User: The target is a minor capsid protein from Lactobacillaceae: MSQVDLDLNVRVADYISANVKLFDTLTLGNDYAPGMSLSYTLQPAGPATRYYDGRRRRSFAFAITAKHPNGIVCINTLSAIMDIMENATPISIKSENGSFKFISAKMTTSPEFLATVQDDDGQDAQKYGVYQGAFSVQVII

The starting binder is an antibody Fv: VH: QVQLQESGPGLVKPSETLSLTCTVSGFSISGYYWHWVRQAPGKGLEWLGVINGGGYATYNTPFTSRLTISVDTSKNQFSLKLSSVTAADTAVYYCARISNREPSHWGQGTLVTVSS VL: EIVLTQSPDFQSVTPKEKVTITCRASQSIYKTLHWYQQKPDQSPKLLIKHSKKLMSGIPSRFSGSGSGTDFTLTINSLEAEDAATYYCQQYDDVDLTFGQGTKLEIK

A model of the two together, with the target as the first chain:
């Protein structure tokens, strides 16, 4: 039995960062930073399907949240991430510790406007659009 | 606390390749953007390019044909190679972590002189 | 491909005077403009981020303003230690641009 942690989220985040020009650092987990931001939030894993040879197929989900003064930048960034994730293959995303084998990914929720937020600069406050896309990843464990 | 340190030869001959390494300590290089910036004597700051821990690099337009930035995550380092150097490439070279949201962190800088 | 143009390139100023340095961007950069101070033989030091946000430990005589294309750095009541070169810098996506610099000297 392996005691290694699942490195799927790091490998996916690195794959996105390496193949898409991002307007900011893609941060794993919740992002509370002021200003524009781009964050990757893991969603709970779905049920596993077990194969005859002991392998398990699992679905993982994540969301990318984009915050930027220009909503078109958010939408275009999320669309570019969709494109490279839906074209990813098992050789595109490889575990570094053997904890998973990537099968496929897709965007499950198109870029969606969530909110307009402001910084706390009074009448000079910068407004930001917040957009989110959701993704599903299939792996064998 | 993030610390960055440039290293490499201080003297490079014309037409050769300038090679520098930035060692990052106190923070993992993955997931962030790491910059090279230079400053010729008596001149302003000039951005050269950037790389992330996944190996995505972009370069300032004048350097696209001669500049390569690379990353070695196992050593927590990123590197610069600038080919076909001339005296105009004599400068202090800085490595830096610069982001829109967080405070910047800069190395001390290292002077590279291009001379026969 | 954003160009930042500072004005002036050089200014000799008397202590306690107000100093204003401008930075103009070739296209809108919202508030993603930052100001650095560089003293001789030192790395650049971040003074202000996001046009107006003064960094911790920076004296309150420094302030910034502007958005879009026109930005200013103001030093109210200049001190002798403020003699340095000042740069504006933008962060558009991951690409950076620096202004050409403004050198301040004390009369």
């Amino acid at each position: 039995m392996s005691q290694v942690d699942l490195d799927l989220n790091v490998r996916v985040a690195d794959y996105i960062s390496a193949n898409v020009k991002l307007f900011d650092t893609l941060t794993l987990g919740n992002d509370y930073a002021p200003g524009m931001s781009l964050s990757y939030t893991l969603q709970p894993a779905g049920p596993a399907t077990r194969y005859y040879d002991g392998r398990r197929r699992r679905s993982f989900a994540f969301a990318i949240t984009a915050k930027h003064p220009n909503g078109i930048v958010c939408i275009n960034t999320l669309s570019a991430i969709m494109d490279i994730m839906e074209n990813a293959t098992p050789i595109s995303i490889k575990s570094e510790n053997g904890s998973f084998k990537f099968i496929s990914a897709k965007m499950t929720t198109s870029p969606e406007f969530l909110a307009t937020v402001q910084d706390d600069d009074g009448q000079d406050a910068q407004k930001y659009g917040v957009y989110q896309g959701a993704f599903s990843v299939q792996v064998i464990i | 606390q993030v610390q960055l340190q440039e290293s490499g030869p201080g003297l490079v001959k014309p037409s050769e390749t300038l090679s520098l390494t930035c060692t990052v300590s106190g923070f993992s290089i993955s997931g962030y953007y790491w910059h090279w910036v230079r400053q010729a004597p008596g001149k302003g700051l000039e951005w050269l390019g950037v790389i992330n821990g996944g190996g995505y690099a972009t370069y300032n337009t004048p350097f696209t044909s001669r500049l390569t930035i690379s990353v070695d995550t196992s050593k927590n380092q990123f590197s610069l190679k600038l080919s076909s150097v001339t005296a105009a490439d004599t400068a202090v070279y800085y490595c830096a972590r610069i982001s829109n949201r967080e405070p910047s962190h800069w190395g001390q800088g290292t002077l590279v002189t291009v001379s026969s | 491909e954003i160009v930042l143009t500072q004005s002036p390139d050089f200014q000799s100023v008397t202590p306690k005077e107000k100093v204003t340095i401008t930075c103009r961007a070739s296209q809108s950069i919202y508030k993603t403009l930052h100001w650095y101070q560089q003293k001789p033989d030192q790395s650049p030091k971040l003074l202000i981020k996001h046009s107006k946000k003064l960094m911790s430990g920076i004296p309150s005589r420094f302030s910034g303003s502007g958005s879009g294309t026109d930005f200013t750095l103001t030093i109210n009541s200049l001190e002798a230690e403020d003699a340095a070169t000042y740069y504006c810098q933008q962060y558009d996506d991951v690409d950076l641009t620096f202004g050409q610099g403004t050198k301040l000297e004390i009369k």

Where do they meet?

Reply: The site takes in a helix bearing D14, S17 and A18, the stretch from V20 to S37 with its acidic D24 and D31, and patches around P69 and D124. Binder residues carry HC or LC for the heavy or light chain, unmarked residues are the target's, and numbering is sequential along each chain. All structures and effects on binding here are computed predictions, not laboratory measurements.

User: How do Y to R at HC position 56 and Y to R at LC position 91 together affect the favourability of binding?

Reply: It is predicted to stay about the same, so the start remains the parent sequence. LC R91 forms a salt bridge with D24 and a hydrogen bond with T25, where tyrosine only grazed F23 and D24. However, HC R56 keeps just A18 of the A18 to K21 stretch, and HC R101 loses its bridge to D31. Gains and losses may cancel.

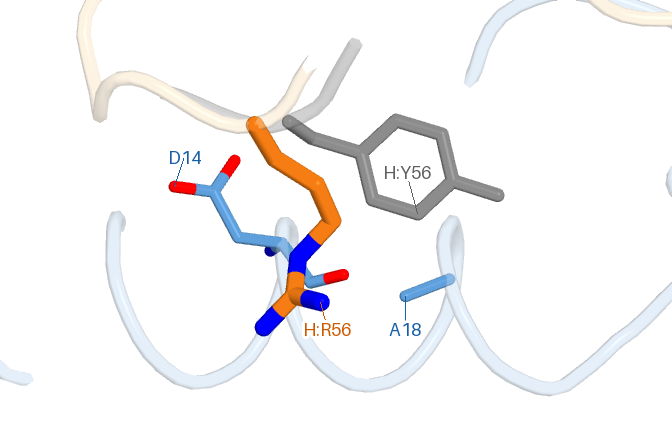
Y to R at HC position 56 near D14 and A18, with the old binder laid onto the new pose, the old side chain gray, the new orange and target residues blue. Here and below, any dashes link polar atoms that lie close in one sampled model; a bond that most other predictions lack is treated as absent in the text.

User: Would Y to S at HC position 33 leave binding unaffected?

Reply: No, predicted binding drops. HC Y33 rests against T25, and serine is probably too short to replace that ring contact. The design has no reliably modelled pose, so its own contacts are unknown.

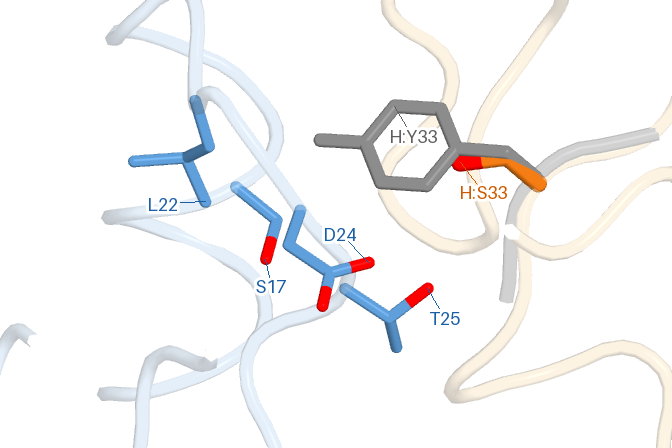
Y to S at HC position 33, overlaid on the parent's pose beside S17, L22, D24 and T25.

User: Rate R to Y at HC position 101 combined with K to N at LC position 31.

Reply: Very harmful, by prediction. In the parent sequence, HC R101 pairs with D24 and D31, and LC K31 with D119 and D121. Removing positive charges that face acidic patches is a plausible cause, but the design cannot be placed with confidence, and neither change can be blamed alone.

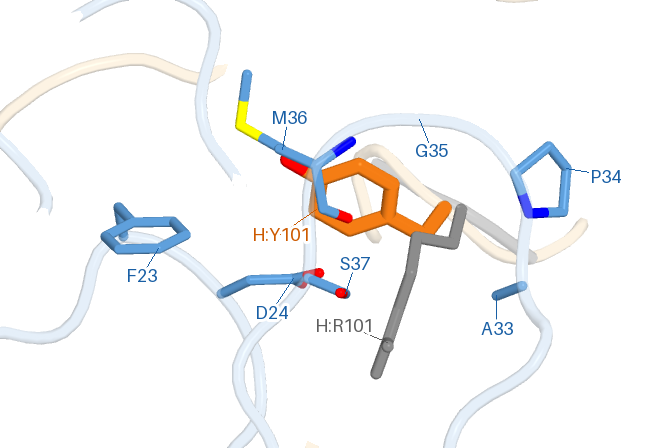
R to Y at HC position 101, overlaid on the parent's pose near F23, D24 and A33 to S37.

User: Does the design with T to L at LC position 32 outperform the parent sequence?

Reply: Yes, by a large predicted margin, and it becomes the parent sequence. Threonine only brushes M36, whereas leucine reaches P69, suggesting that a larger nonpolar side chain fits this spot better. Elsewhere, HC T58 gains contact with K21 and HC R101 with P34. The improvement comes even though LC K31 loses its salt bridges and HC R101 its hydrogen bond to T27.

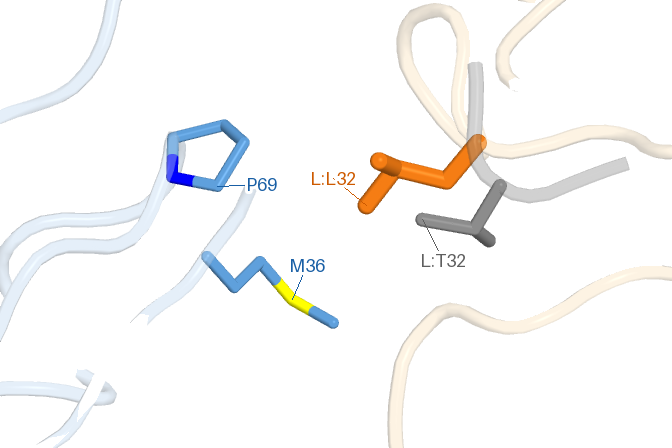
T to L at LC position 32, with M36 and P69.

User: What does R to E at HC position 101 do to the favourability of binding?

Reply: It goes down sharply in the prediction. Glutamate still touches G35 and hydrogen-bonds to the M36 backbone, but the salt bridges to D24 and D31 vanish, and those aspartates probably repel it. Neighbouring HC N100 also loses its hydrogen bond to D24.

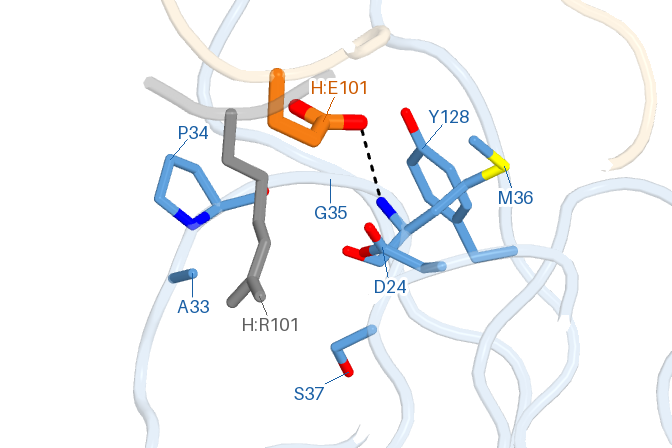
R to E at HC position 101, with D24, A33 to S37 and Y128.

User: Is it true that Y to F at HC position 56 leaves binding unaffected?

Reply: Yes, predicted binding is essentially unchanged, and the parent sequence stays. Phenylalanine covers A18, N19, V20 and K21 just as tyrosine does, which suggests that the ring supplies this contact and the hydroxyl adds little.

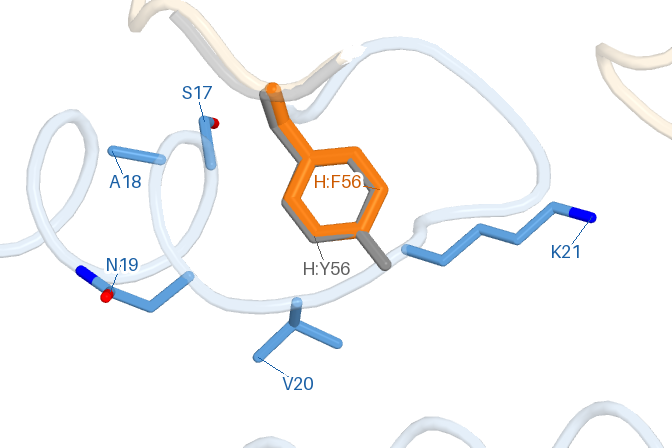
Y to F at HC position 56, alongside S17 to K21.

User: How would you rate R to H at HC position 101?

Reply: Harmful, according to the prediction. Histidine hydrogen-bonds to D24 and to the backbone of P34 and M36, and lies against A33 and S37. Being shorter and mostly uncharged, it does not reproduce arginine's salt bridges, and polar contacts alone seem an incomplete substitute.

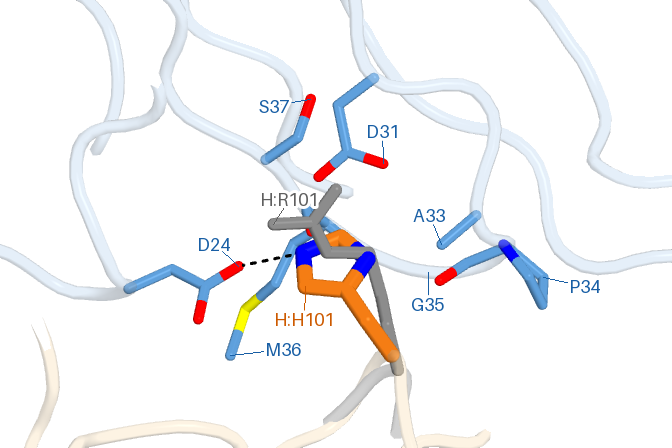
R to H at HC position 101, with D24, D31 and A33 to S37.

User: Is it correct that N to H at HC position 52 plus D to Y at LC position 93 outperforms the parent sequence?

Reply: Correct; it is predicted to bind better, and both changes are carried forward. HC H52 leans on S17, where asparagine hydrogen-bonded to the backbone. LC Y93 gives up aspartate's salt bridge with K21 but spreads across K21, L22, F23 and V73. Covering that largely hydrophobic patch may explain the gain, though the effects of the two changes are not separated.

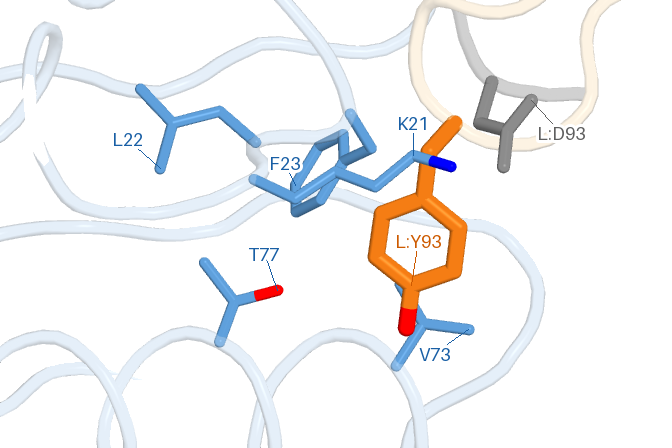
D to Y at LC position 93, with K21, L22, F23, V73 and T77.

User: How does the favourability of binding respond to Y to F at LC position 93?

Reply: It is predicted to go down. The ring still meets K21, L22 and F23, but no longer V73. LC Y30 also loses N70, and LC V94 loses F23. Here the hydroxyl seems to extend the side chain's reach and may help seat the surrounding loops.

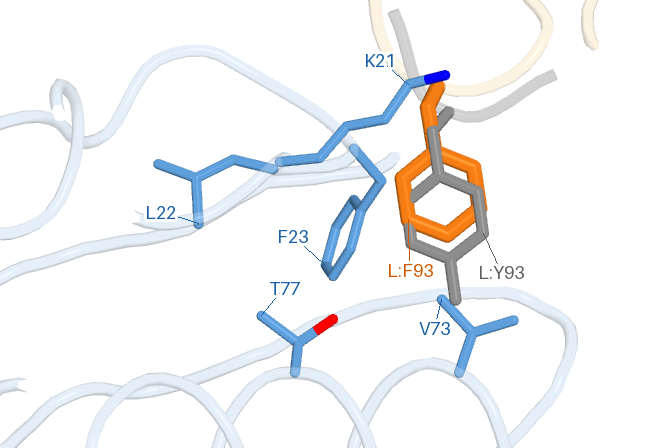
Y to F at LC position 93, with K21 to F23, V73 and T77.

User: Would binding be unaffected by Y to Q at HC position 56 together with D to F at LC position 95?

Reply: No, it is expected to fall steeply. HC Q56 touches only A18, leaving N19, V20 and K21, while LC F95 replaces a salt bridge to K21 with simple packing. Both changes disturb the surroundings of that lysine, which may explain the size of the loss, but their shares are unknown.

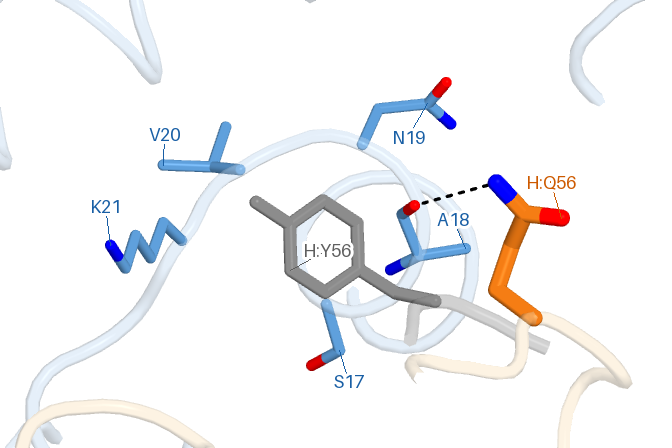
Y to Q at HC position 56, alongside S17 to K21.

User: Rate H to S at HC position 52 with D to Y at LC position 95.

Reply: Strongly harmful, the prediction says. The changes remove the histidine resting on S17 and the aspartate paired with K21. No dependable pose emerges, so the new contacts are unknown. As in the previous design, the charge of LC D95 is lost, which is suggestive but does not isolate it.

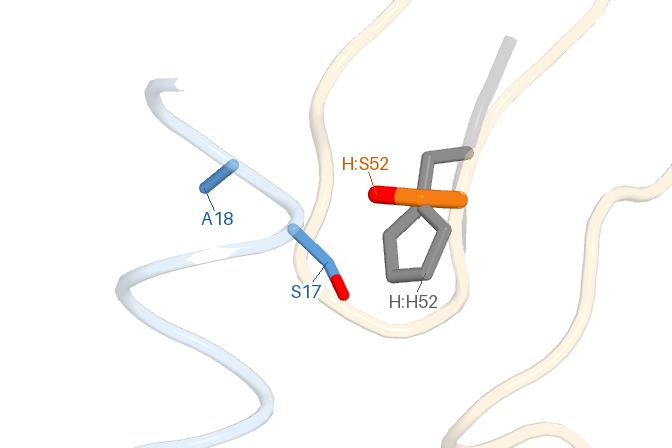
H to S at HC position 52, with S17 and A18.

User: Does Y to R at HC position 56, on its own, outperform the parent sequence?

Reply: No, it is predicted to underperform. Arginine contacts only A18, where tyrosine lies along A18 to K21, and LC V94 parts from F23. In this setting, the flexible side chain apparently fails to cover the surface that the flat ring does.

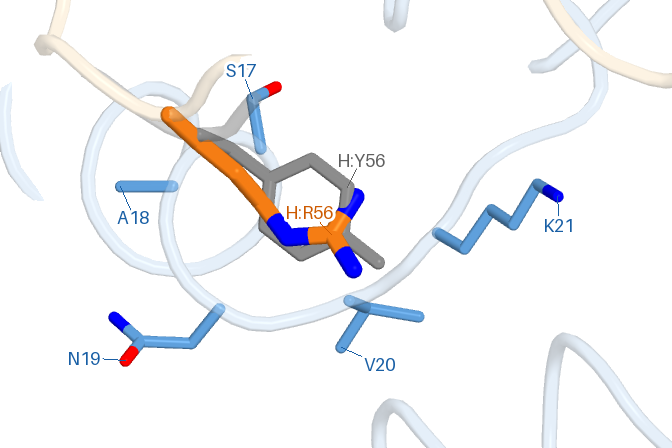
Y to R at HC position 56, alongside S17 to K21.

User: How is the favourability of binding affected by G to A at HC position 54?

Reply: It goes up in the prediction, and this design becomes the parent sequence. Glycine scarcely reaches A18, while alanine's methyl group sits against both D14 and A18, a helical turn apart. It probably fills a small gap against the helix, with no other contacts changing.

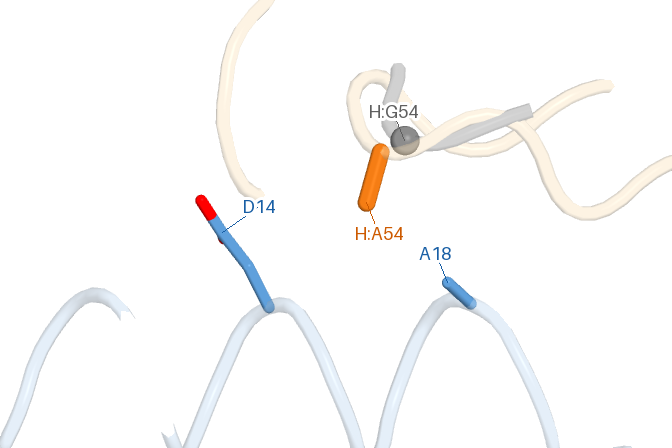
G to A at HC position 54, with D14 and A18.

User: Is it true that Y to W at LC position 30 makes no difference to binding?

Reply: Yes, essentially none is predicted, so tyrosine stays. Tryptophan keeps the contacts with P69 and N70 and adds H68. The extra contact brings no evident benefit, so either ring seems sufficient for this loop.

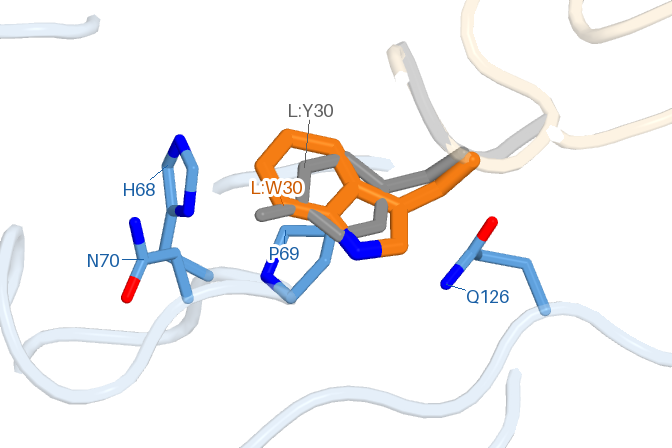
Y to W at LC position 30, with H68, P69, N70 and Q126.

User: How does A to S at HC position 54 rate?

Reply: Neutral, as modelled, and alanine is kept. Serine loses D14 but stays against A18 and hydrogen-bonds to its backbone. HC Y56 gains a hydrogen bond to the K21 backbone, and LC K31 a salt bridge with D124. The new polar contacts may offset the lost packing.

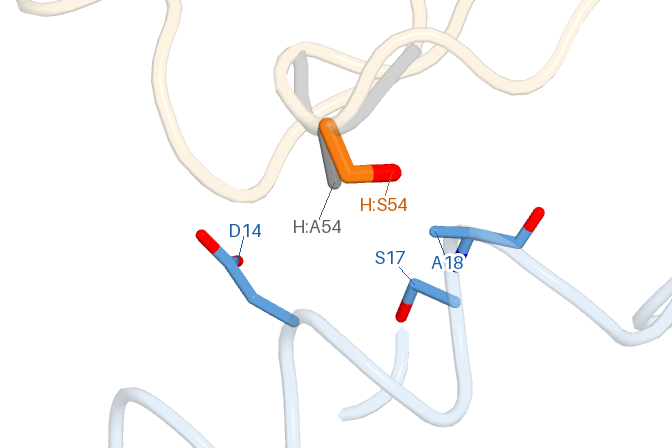
A to S at HC position 54, with D14, S17 and A18.

User: Does Y to E at LC position 30 plus Y to R at LC position 93 beat the parent sequence?

Reply: No, its computed binding is weaker. LC E30 holds P69 but loses N70, and LC R93 retains only F23, giving up K21, L22 and V73. Charged side chains probably cover these surfaces less well than rings, even with a new salt bridge from LC K52 to D124. Either change, or both, could be responsible.

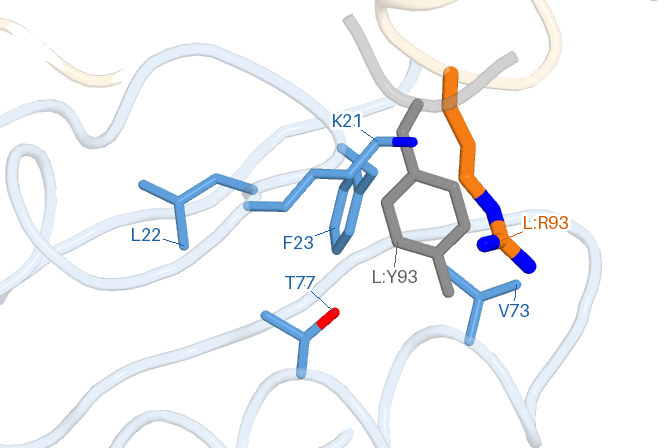
Y to R at LC position 93, with K21 to F23, V73 and T77.

User: With HC A54 in place, how does Y to R at HC position 56 affect the favourability of binding?

Reply: It is predicted to be about unchanged, and the parent sequence stays. Arginine now reaches V20 and K21 as well as A18, missing only N19 of tyrosine's contacts. HC H52 gains a hydrogen bond to S17, while LC D95 loses its bridge to K21. The same change alone is harmful with HC G54, so alanine may help position the loop to accommodate arginine.

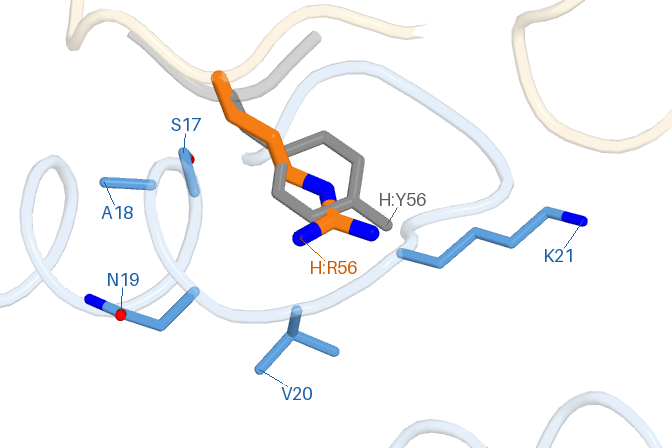
Y to R at HC position 56, with S17, A18, N19, V20 and K21.

User: Which design is best overall?

Reply: It combines N to H at HC position 52, G to A at HC position 54, T to L at LC position 32 and D to Y at LC position 93, and is predicted to bind far better than the start, with a confidently modelled interface.

Its sequence is: VH: QVQLQESGPGLVKPSETLSLTCTVSGFSISGYYWHWVRQAPGKGLEWLGVIHGAGYATYNTPFTSRLTISVDTSKNQFSLKLSSVTAADTAVYYCARISNREPSHWGQGTLVTVSS VL: EIVLTQSPDFQSVTPKEKVTITCRASQSIYKLLHWYQQKPDQSPKLLIKHSKKLMSGIPSRFSGSGSGTDFTLTINSLEAEDAATYYCQQYDYVDLTFGQGTKLEIK

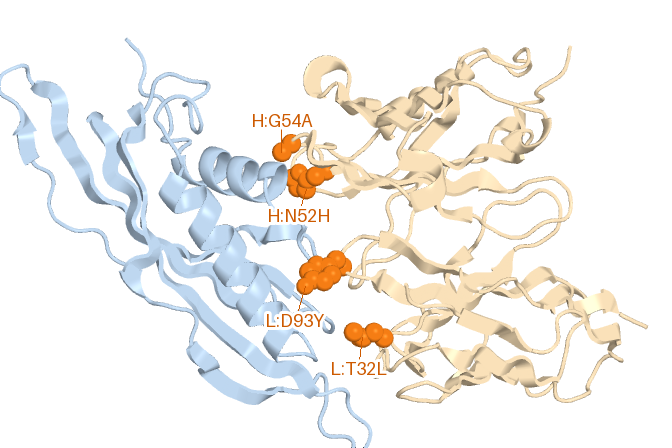
The whole complex, with the target pale blue, the binder pale orange and side chains that differ from the start as orange spheres.

User: What does this target want from a binder?

Reply: The predictions favour arginine at HC position 101, facing D24 and D31, with close packing on either side. On the light chain, that means leucine at position 32 against M36 and P69, tyrosine at 93 spanning K21 to F23 and V73, and tyrosine or tryptophan at 30. On the heavy chain, it means tyrosine at 33 against T25, alanine or serine at 54 against the helix, and tyrosine or phenylalanine at 56, where arginine is tolerated only in some settings. HC H52 and LC D95 appear worth keeping, though they are only ever changed alongside another position.

The predictions argue against glutamate above all at HC position 101, and against histidine there too. They also disfavour shrinking HC Y33 to serine or removing the hydroxyl of LC Y93.